# A nanobody interface with a virulence factor domain

The starting design was a nanobody modelled against a virulence factor domain-containing protein from Alphaproteobacteria. Its CDR2 loop lay against the target's helices, CDR3 reached across the neighbouring strands, and CDR1 sat between them.

Target sequence: MAEVTVVYWRDIPAQVIVGRGRKGAKRQLAERFEKAIDRCAMRVGAAGTDAYLAEWRRGEPYEVPGTPEEAAAREAERLEAAYDQDRLKALIENDGRDATAGEPAGIETTGSTGGES

Starting nanobody: EVQLVESGGGLVQPGRSLTLSCAASGFDNDNKDMGWYRQAPGKQRELVAAIGLVLIIYADSVKGRFTISRDNAKNSIYLQMNSLRPEDTALYYCARPKIDIDDLELVWGQGTQVTVSS

Predicted complex (target, then binder):
Amino acid sequence: MAEVTVVYWRDIPAQVIVGRGRKGAKRQLAERFEKAIDRCAMRVGAAGTDAYLAEWRRGEPYEVPGTPEEAAAREAERLEAAYDQDRLKALIENDGRDATAGEPAGIETTGSTGGES
Amino acid sequence: EVQLVESGGGLVQPGRSLTLSCAASGFDNDNKDMGWYRQAPGKQRELVAAIGLVLIIYADSVKGRFTISRDNAKNSIYLQMNSLRPEDTALYYCARPKIDIDDLELVWGQGTQVTVSS
Repeated sequence: MAEVTVVYWRDIPAQVIVGRGRKGAKRQLAERFEKAIDRCAMRVGAAGTDAYLAEWRRGEPYEVPGTPEEAAAREAERLEAAYDQDRLKALIENDGRDATAGEPAGIETTGSTGGES
Repeated sequence: EVQLVESGGGLVQPGRSLTLSCAASGFDNDNKDMGWYRQAPGKQRELVAAIGLVLIIYADSVKGRFTISRDNAKNSIYLQMNSLRPEDTALYYCARPKIDIDDLELVWGQGTQVTVSS
């Protein structure tokens, strides 16, 4: 069994780490993930926050079968499939968070007369 | 073994320019996120500018005067500081996320002093 840790910026995955040191393995996810992180950070940075460089976190470790190299590759592929274009777009539009539904169409009425977008 | 080394600080008159450099080494990931912070005496460290794959952020106090850039071949970032003011006096630090299973904190350089005084 190999212990996998996924590193996120907010809720956007970026890297898979399995084990430690030379006997471990790492996989950077596809470039579209770093682009999504950058787009989120640009949106929140426009609000004047300095959180961008400090938002990295570890996900909960979990175990999978295989060697560290096999586990890192397989888990990276799984994450890339699970985080398709639509999911990354939703994360970008919700400031990098997997929180509540990111499309509050009925919430952002300007005035009470129901202009939406 | 990760290391950030700043250079280019100095004493300059108001209105003059300086260029800071920061060279990174020893990182085992290809993340492009780096930034400049500064700390004046008695104040908290604050972000000055950050650069990522497609991202550039500036603090409001330096917009239009400072420019961050990157040279990937040298694993280095730069901060061009124009129209310097006494308020820009600070110790300037380069920072980069380590992104390690045991350590997600920013790695910091030793700092380079910028003093703007007549």

Every structure and effect on binding described here was predicted by a model, not measured. Residues were numbered sequentially along each chain, without an antibody scheme. Each design added two mutations to the template, the best design up to that point.

## The outer contacts of the loops

The first design changed leucine 53 to histidine and leucine 55 to arginine. The former had rested on target Glu31, Glu34 and Lys35, the latter on target Asp38, Met42 and Tyr52. By the model, this design was less likely to bind. It could not be placed reliably, although polar replacements may have disturbed the leucines' packing.

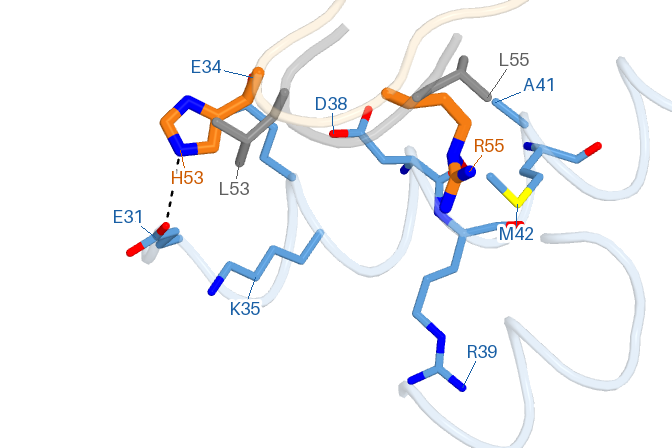
Leucine 53 to histidine and leucine 55 to arginine (old side chains gray, new orange) beside target Glu34, Asp38 and Met42 (blue). Each close-up shows one of several predicted models, with close polar atoms joined by dashes; the description keeps to bonds found in a majority of the models.

Next came asparagine 31 to tyrosine and isoleucine 101 to threonine. Asn31 had touched target Trp56, and Ile101 target Thr5 and Ile17. A weaker binder was expected. No dependable pose emerged, leaving crowding at 31 and lost hydrophobic surface at 101 as possibilities.

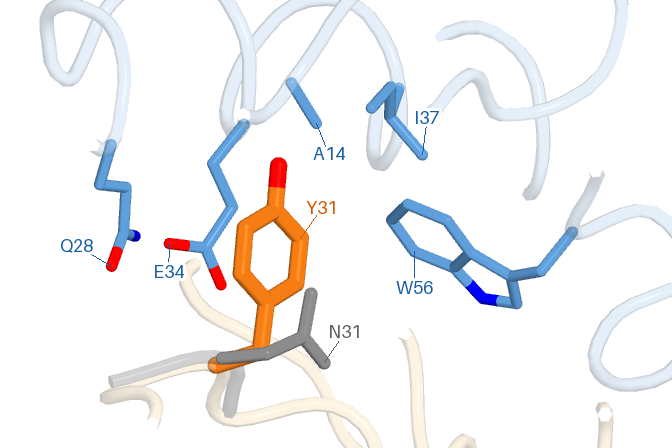
Asparagine 31 to tyrosine near target Gln28, Glu34 and Trp56.

Isoleucine 57 to histidine and proline 97 to leucine replaced a residue grazing target Tyr52 and one lying against target Leu53 and Trp56. The design was expected to be a stronger binder and became the template. His57 only brushed target Ala47, and Leu97 kept the Trp56 contact. Binder Leu47 and Leu55 gained target Gly48 and Ala47 while other contacts lapsed, suggesting that the nanobody had settled differently.

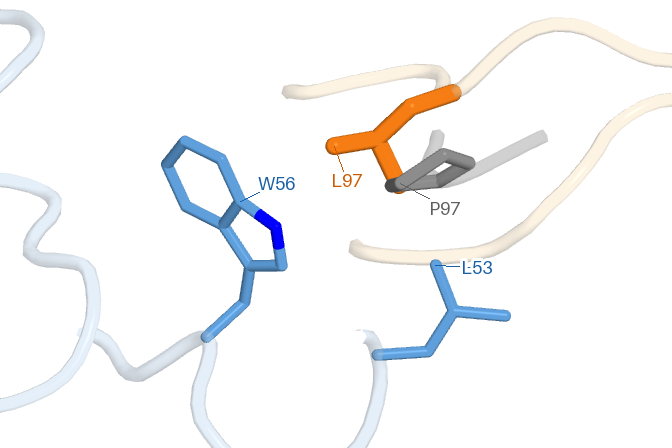
Proline 97 to leucine beside target Leu53 and Trp56.

## CDR1 on the helices and CDR3 on the strands

Lysine 32 to glutamate was paired with leucine 104 to asparagine. Lys32 had contacted target Glu34, and Leu104 target Trp56 and Arg57. The model judged the result far less likely to bind and gave no trustworthy pose. Repulsion from Glu34 and loss of nonpolar cover for the tryptophan were both plausible causes.

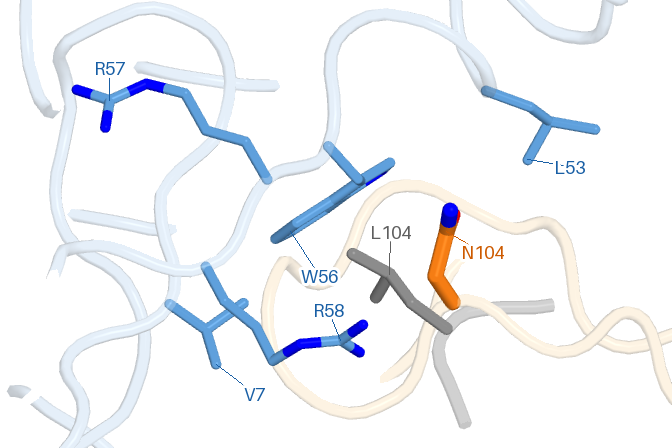
Leucine 104 to asparagine, overlaid on the template's pose, with target Trp56, Arg57 and Arg58.

Within CDR3, isoleucine 99 to tyrosine accompanied isoleucine 101 to glutamate. Ile99 had nestled among target Val7, Gln15 and Trp56, while Ile101 met target Thr5 and Arg20. This was expected to be a much weaker binder. Its placement was uncertain, but a bulky ring and a charge may have suited these aliphatic sites poorly.

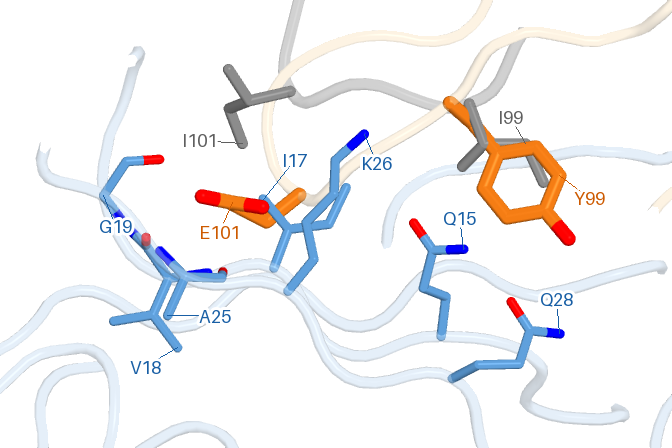
Isoleucine 99 to tyrosine and isoleucine 101 to glutamate, overlaid on the template's pose, near target Gln15, Ile17 and Lys26.

Another design combined aspartate 33 to lysine with isoleucine 101 to leucine. Asp33 had hydrogen-bonded to target Tyr52 close to the acidic Glu34 and Asp38, and Ile101 had touched target Thr5 and Arg20. By the model, it was far more likely to bind, and both mutations were carried forward. Lys33 lay on Tyr52 and bonded to Glu34 through its backbone, Leu101 met target Ile17 and Arg20, and binder Asp30 and Tyr37 gained hydrogen bonds to target Gln15 and Thr49. Relief of charge repulsion probably helped, though the mutations' effects could not be separated.

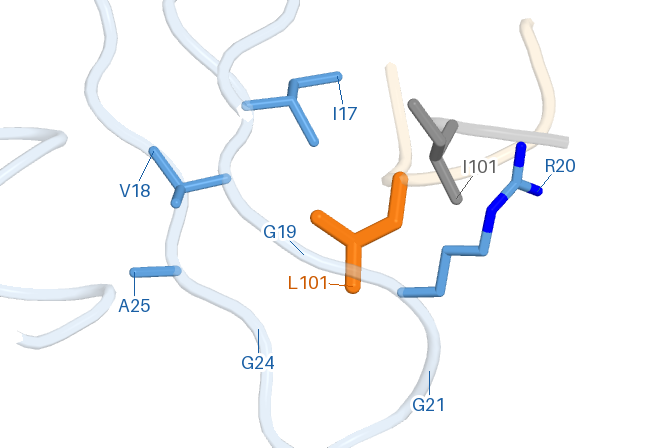
Isoleucine 101 to leucine beside target Ile17, Gly19 and Arg20.

## Around target Asp38 and Arg20

Valine 54 to tyrosine and aspartate 102 to asparagine altered, respectively, a contact with target Lys35, Asp38 and Arg39 and a salt bridge to target Arg20. The prediction was for a weaker binder. Tyr54 exchanged Lys35 for target Met42, while Asn102 merely skimmed target Arg58. Losing the charge pair was a likely contributor.

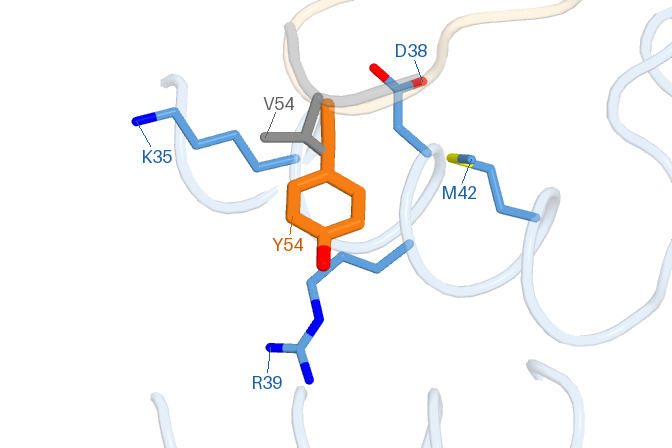
Valine 54 to tyrosine among target Lys35, Asp38, Arg39 and Met42.

Leucine 55 to isoleucine was tried with leucine 101 to methionine. Leu55 had covered target Asp38, Met42 and Ala47, and Leu101 target Ile17 and Arg20. Binding became far less likely, by the model. Ile55 lost Ala47, and although Met101 kept both partners, binder Asp102 lost its salt bridge. These modest shifts did not fully explain so large a decline.

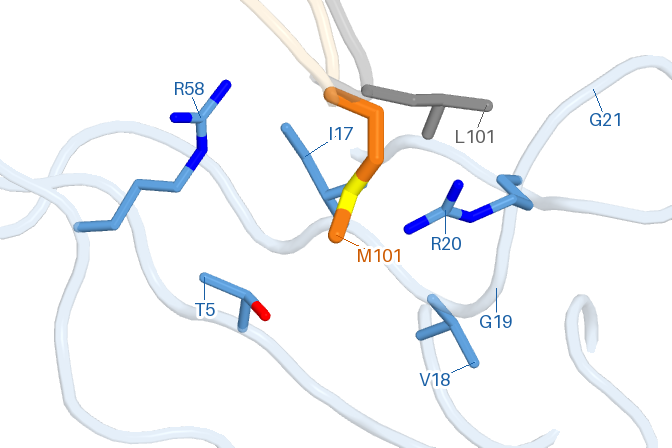
Leucine 101 to methionine near target Ile17, Arg20 and Arg58.

## The surface around target Glu34 and Tyr52

In CDR1, asparagine 31 to serine joined lysine 33 to tyrosine. Asn31 had made only glancing contacts, and Lys33 had engaged target Glu34 and Tyr52. Expected to be a stronger binder, this design became the template. Ser31 hydrogen-bonded to Glu34, while Tyr33 lay against Tyr52 and bonded to target Thr49 and the backbone of Ala47 and Thr49. A ring tipped with a hydroxyl seemed well suited to this partly aromatic, partly polar site.

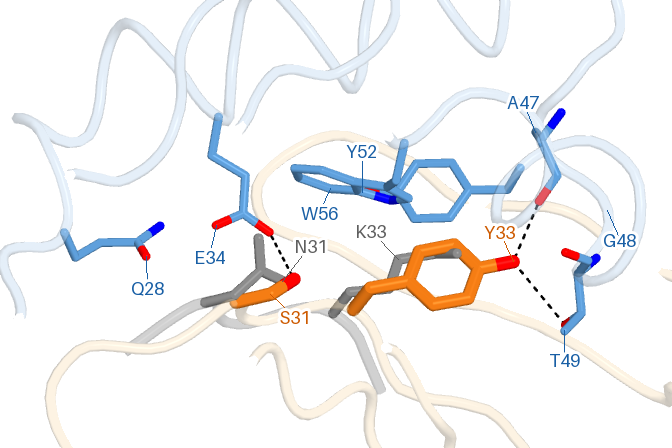
Asparagine 31 to serine and lysine 33 to tyrosine with target Glu34, Ala47, Thr49 and Tyr52.

Leucine 53 to proline and leucine 55 to isoleucine followed. Binder Leu53 had touched target Glu31, Glu34, Lys35 and Asp38, and Leu55 target Asp38, Met42, Ala47 and Tyr52. The design was about as likely to bind, by the model, and the template stayed. Pro53 retained only Glu34 and Lys35, suggesting that the other contacts were dispensable, while Ile55 preserved its predecessor's packing.

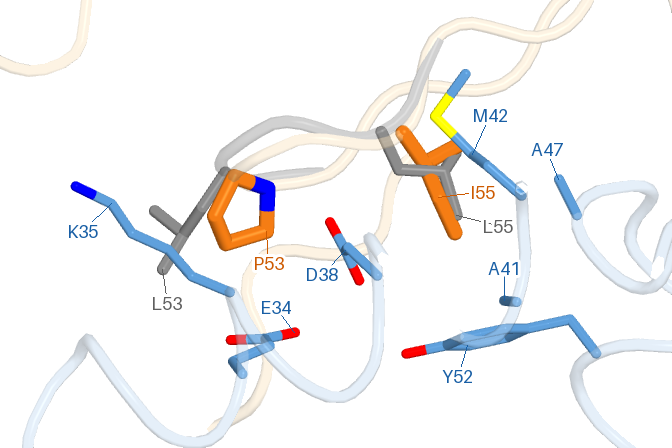
Leucine 53 to proline and leucine 55 to isoleucine along target Glu34, Lys35, Asp38 and Met42.

## Where the helices meet the strands

Aspartate 30 to alanine was coupled with leucine 97 to methionine. Asp30 had hydrogen-bonded to target Gln15 and paired with Lys26, while Leu97 rested on target Leu53 and Trp56. The model made this design less likely to bind. Met97 kept the same partners but Ala30 lost both polar interactions, perhaps the costlier change.

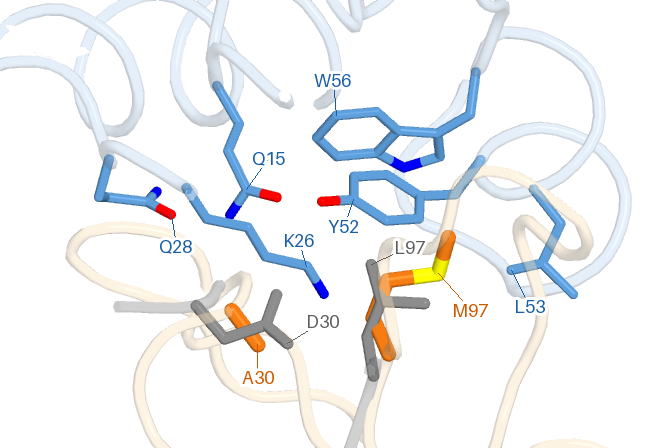
Aspartate 30 to alanine and leucine 97 to methionine with target Gln15, Lys26, Leu53 and Trp56.

The next mutations were aspartate 100 to glutamate and leucine 104 to isoleucine. The Asp100 backbone had bonded to target Arg58, and Leu104 had touched target Leu53 and Trp56. Predicted binding was essentially unchanged, and neither was retained. Glu100 lost the bond and Ile104 shifted onto Trp56 and Arg58, possibly an even trade.

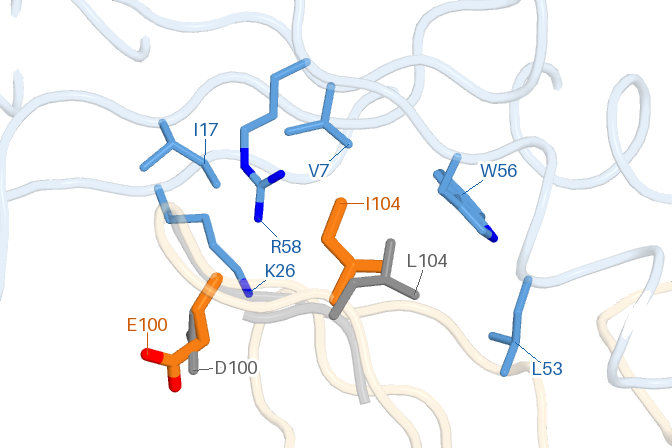
Aspartate 100 to glutamate and leucine 104 to isoleucine near target Leu53, Trp56 and Arg58.

Serine 31 to asparagine and isoleucine 56 to valine changed a hydrogen-bond partner of target Glu34 and a residue scarcely reaching target Met42. An equally strong binder, roughly, was expected, so the template stood. Asn31 bonded to target Tyr52 and touched Trp56, while Val56 remained peripheral. This tolerated reversion hinted that Tyr33 had supplied most of the earlier gain.

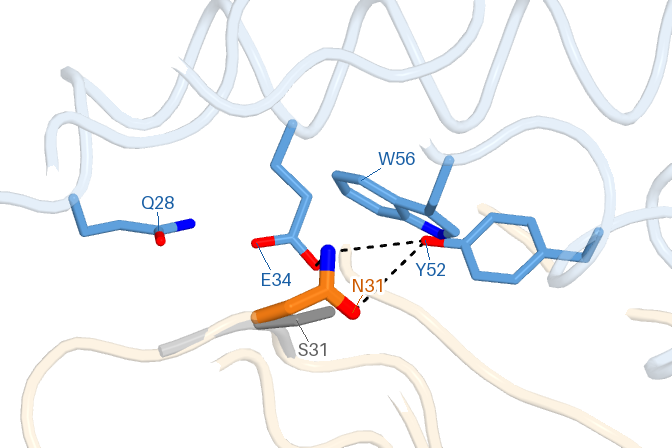
Serine 31 to asparagine among target Gln28, Glu34, Tyr52 and Trp56.

Serine 31 to tyrosine and lysine 32 to tyrosine replaced neighbours that both hydrogen-bonded to target Glu34. The result was expected to be a weaker binder. Tyr31 spread over target Ala14, Gln28, Glu34, Ile37 and Trp56, and Tyr32 kept the backbone bond. However, binder Leu55 and Leu97 lost target Tyr52 and Leu53, so the added bulk may have displaced other packing.

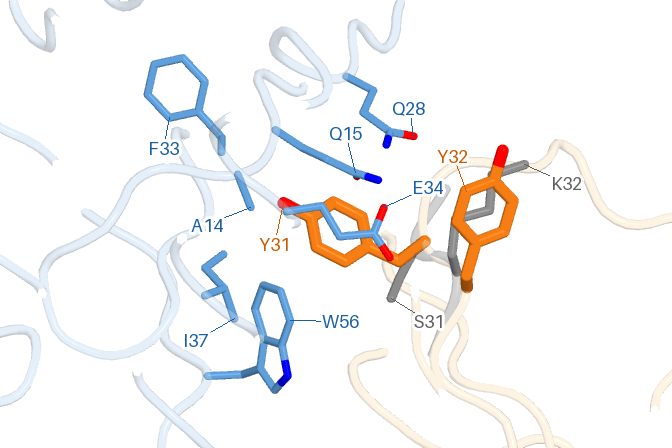
Serine 31 to tyrosine and lysine 32 to tyrosine near target Gln28, Glu34, Ile37 and Trp56.

## The helical face and the strand edge

Tyrosine 33 to isoleucine came with leucine 101 to valine. Tyr33 had linked target Ala47, Thr49 and Tyr52, and Leu101 had spanned target Thr5, Ile17 and Arg20. A far weaker binder was predicted. Ile33 kept only Tyr52, and Val101 packed against Ile17 alone. The missing hydroxyl and shorter reach could both have mattered.

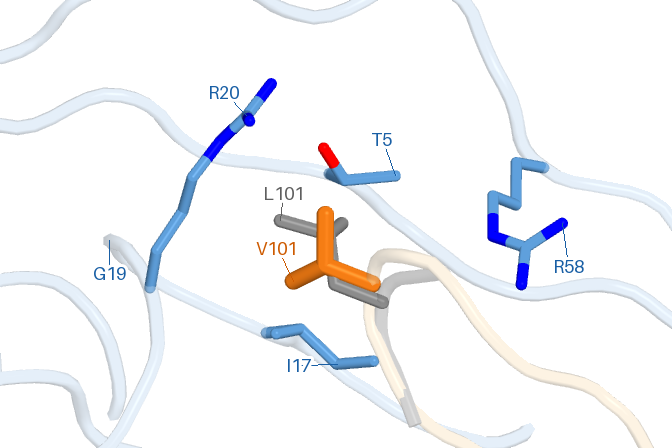
Leucine 101 to valine beside target Thr5, Ile17 and Arg20.

Leucine 53 to alanine and aspartate 103 to asparagine affected packing on target Glu31, Glu34 and Lys35 and a backbone bond to target Arg58. By the model, binding was about as likely as before, and the template was kept. Ala53 gave up only Glu31, which paired with binder Lys32 instead, and Asn103 preserved the bond. Neither original side chain appeared essential.

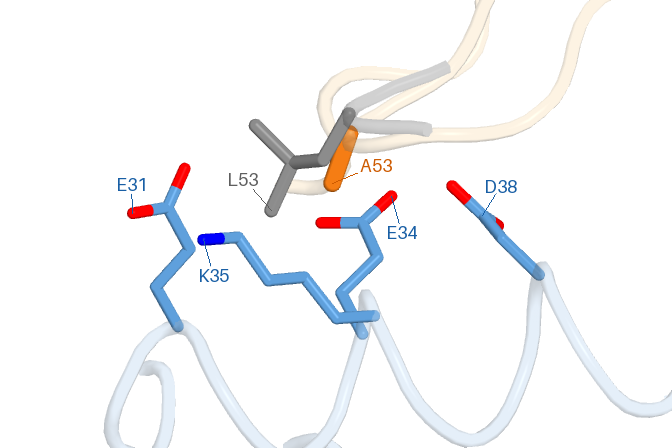
Leucine 53 to alanine against target Glu31, Glu34, Lys35 and Asp38.

Tyrosine 33 to phenylalanine and leucine 55 to lysine changed two residues touching target Tyr52 and Ala47, the first also bonded to Thr49. This design was less likely to bind, by the model. Both replacements still packed there, but Phe33 lacked the hydrogen bonds and Lys55 lost a backbone bond to target Asp38. Either loss, or a charge beside target Met42, could have been responsible.

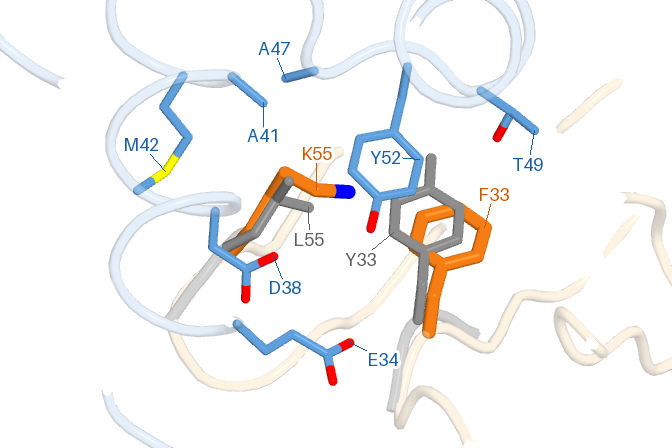
Tyrosine 33 to phenylalanine and leucine 55 to lysine with target Asp38, Met42, Thr49 and Tyr52.

## The whole interface

The best design carried Ser31, Tyr33, His57, Leu97 and Leu101. It had a confidently modelled interface and was expected to be a far stronger binder than the starting nanobody.

Final sequence: EVQLVESGGGLVQPGRSLTLSCAASGFDNDSKYMGWYRQAPGKQRELVAAIGLVLIHYADSVKGRFTISRDNAKNSIYLQMNSLRPEDTALYYCARLKIDLDDLELVWGQGTQVTVSS

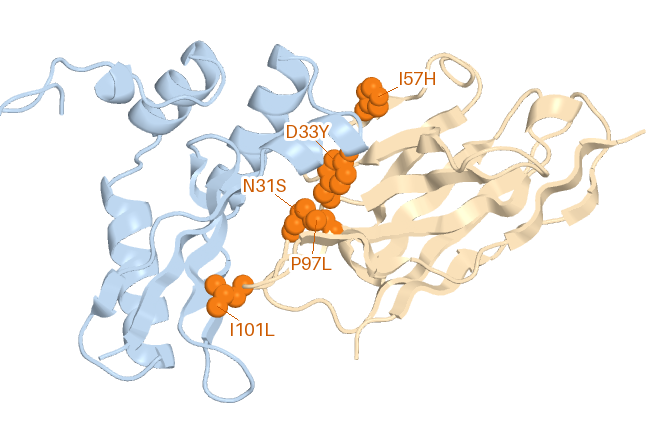
The final complex, with the target pale blue, the binder pale orange and the mutated side chains as orange spheres.

Because mutations came in pairs, preferences at single positions remained inferences. On the helical face, the predictions favored tyrosine at binder position 33, reaching target Ala47, Thr49 and Tyr52, with a small polar residue at 31 and a branched aliphatic one at 55. In CDR3, they favored Leu97, Ile99 and leucine or isoleucine at 104 around target Trp56, and specifically leucine at 101 against target Ile17 and Arg20. Binder Asp30 and Asp102 supplied salt bridges to target Lys26 and Arg20, whereas binder positions 53, 56, 100 and 103 tolerated some change.

The predictions argued against acids at binder positions 32 and 33, positive charge at 55, bulky rings at 31 or 99, polar residues at 101 or 104, and removal of either salt bridge.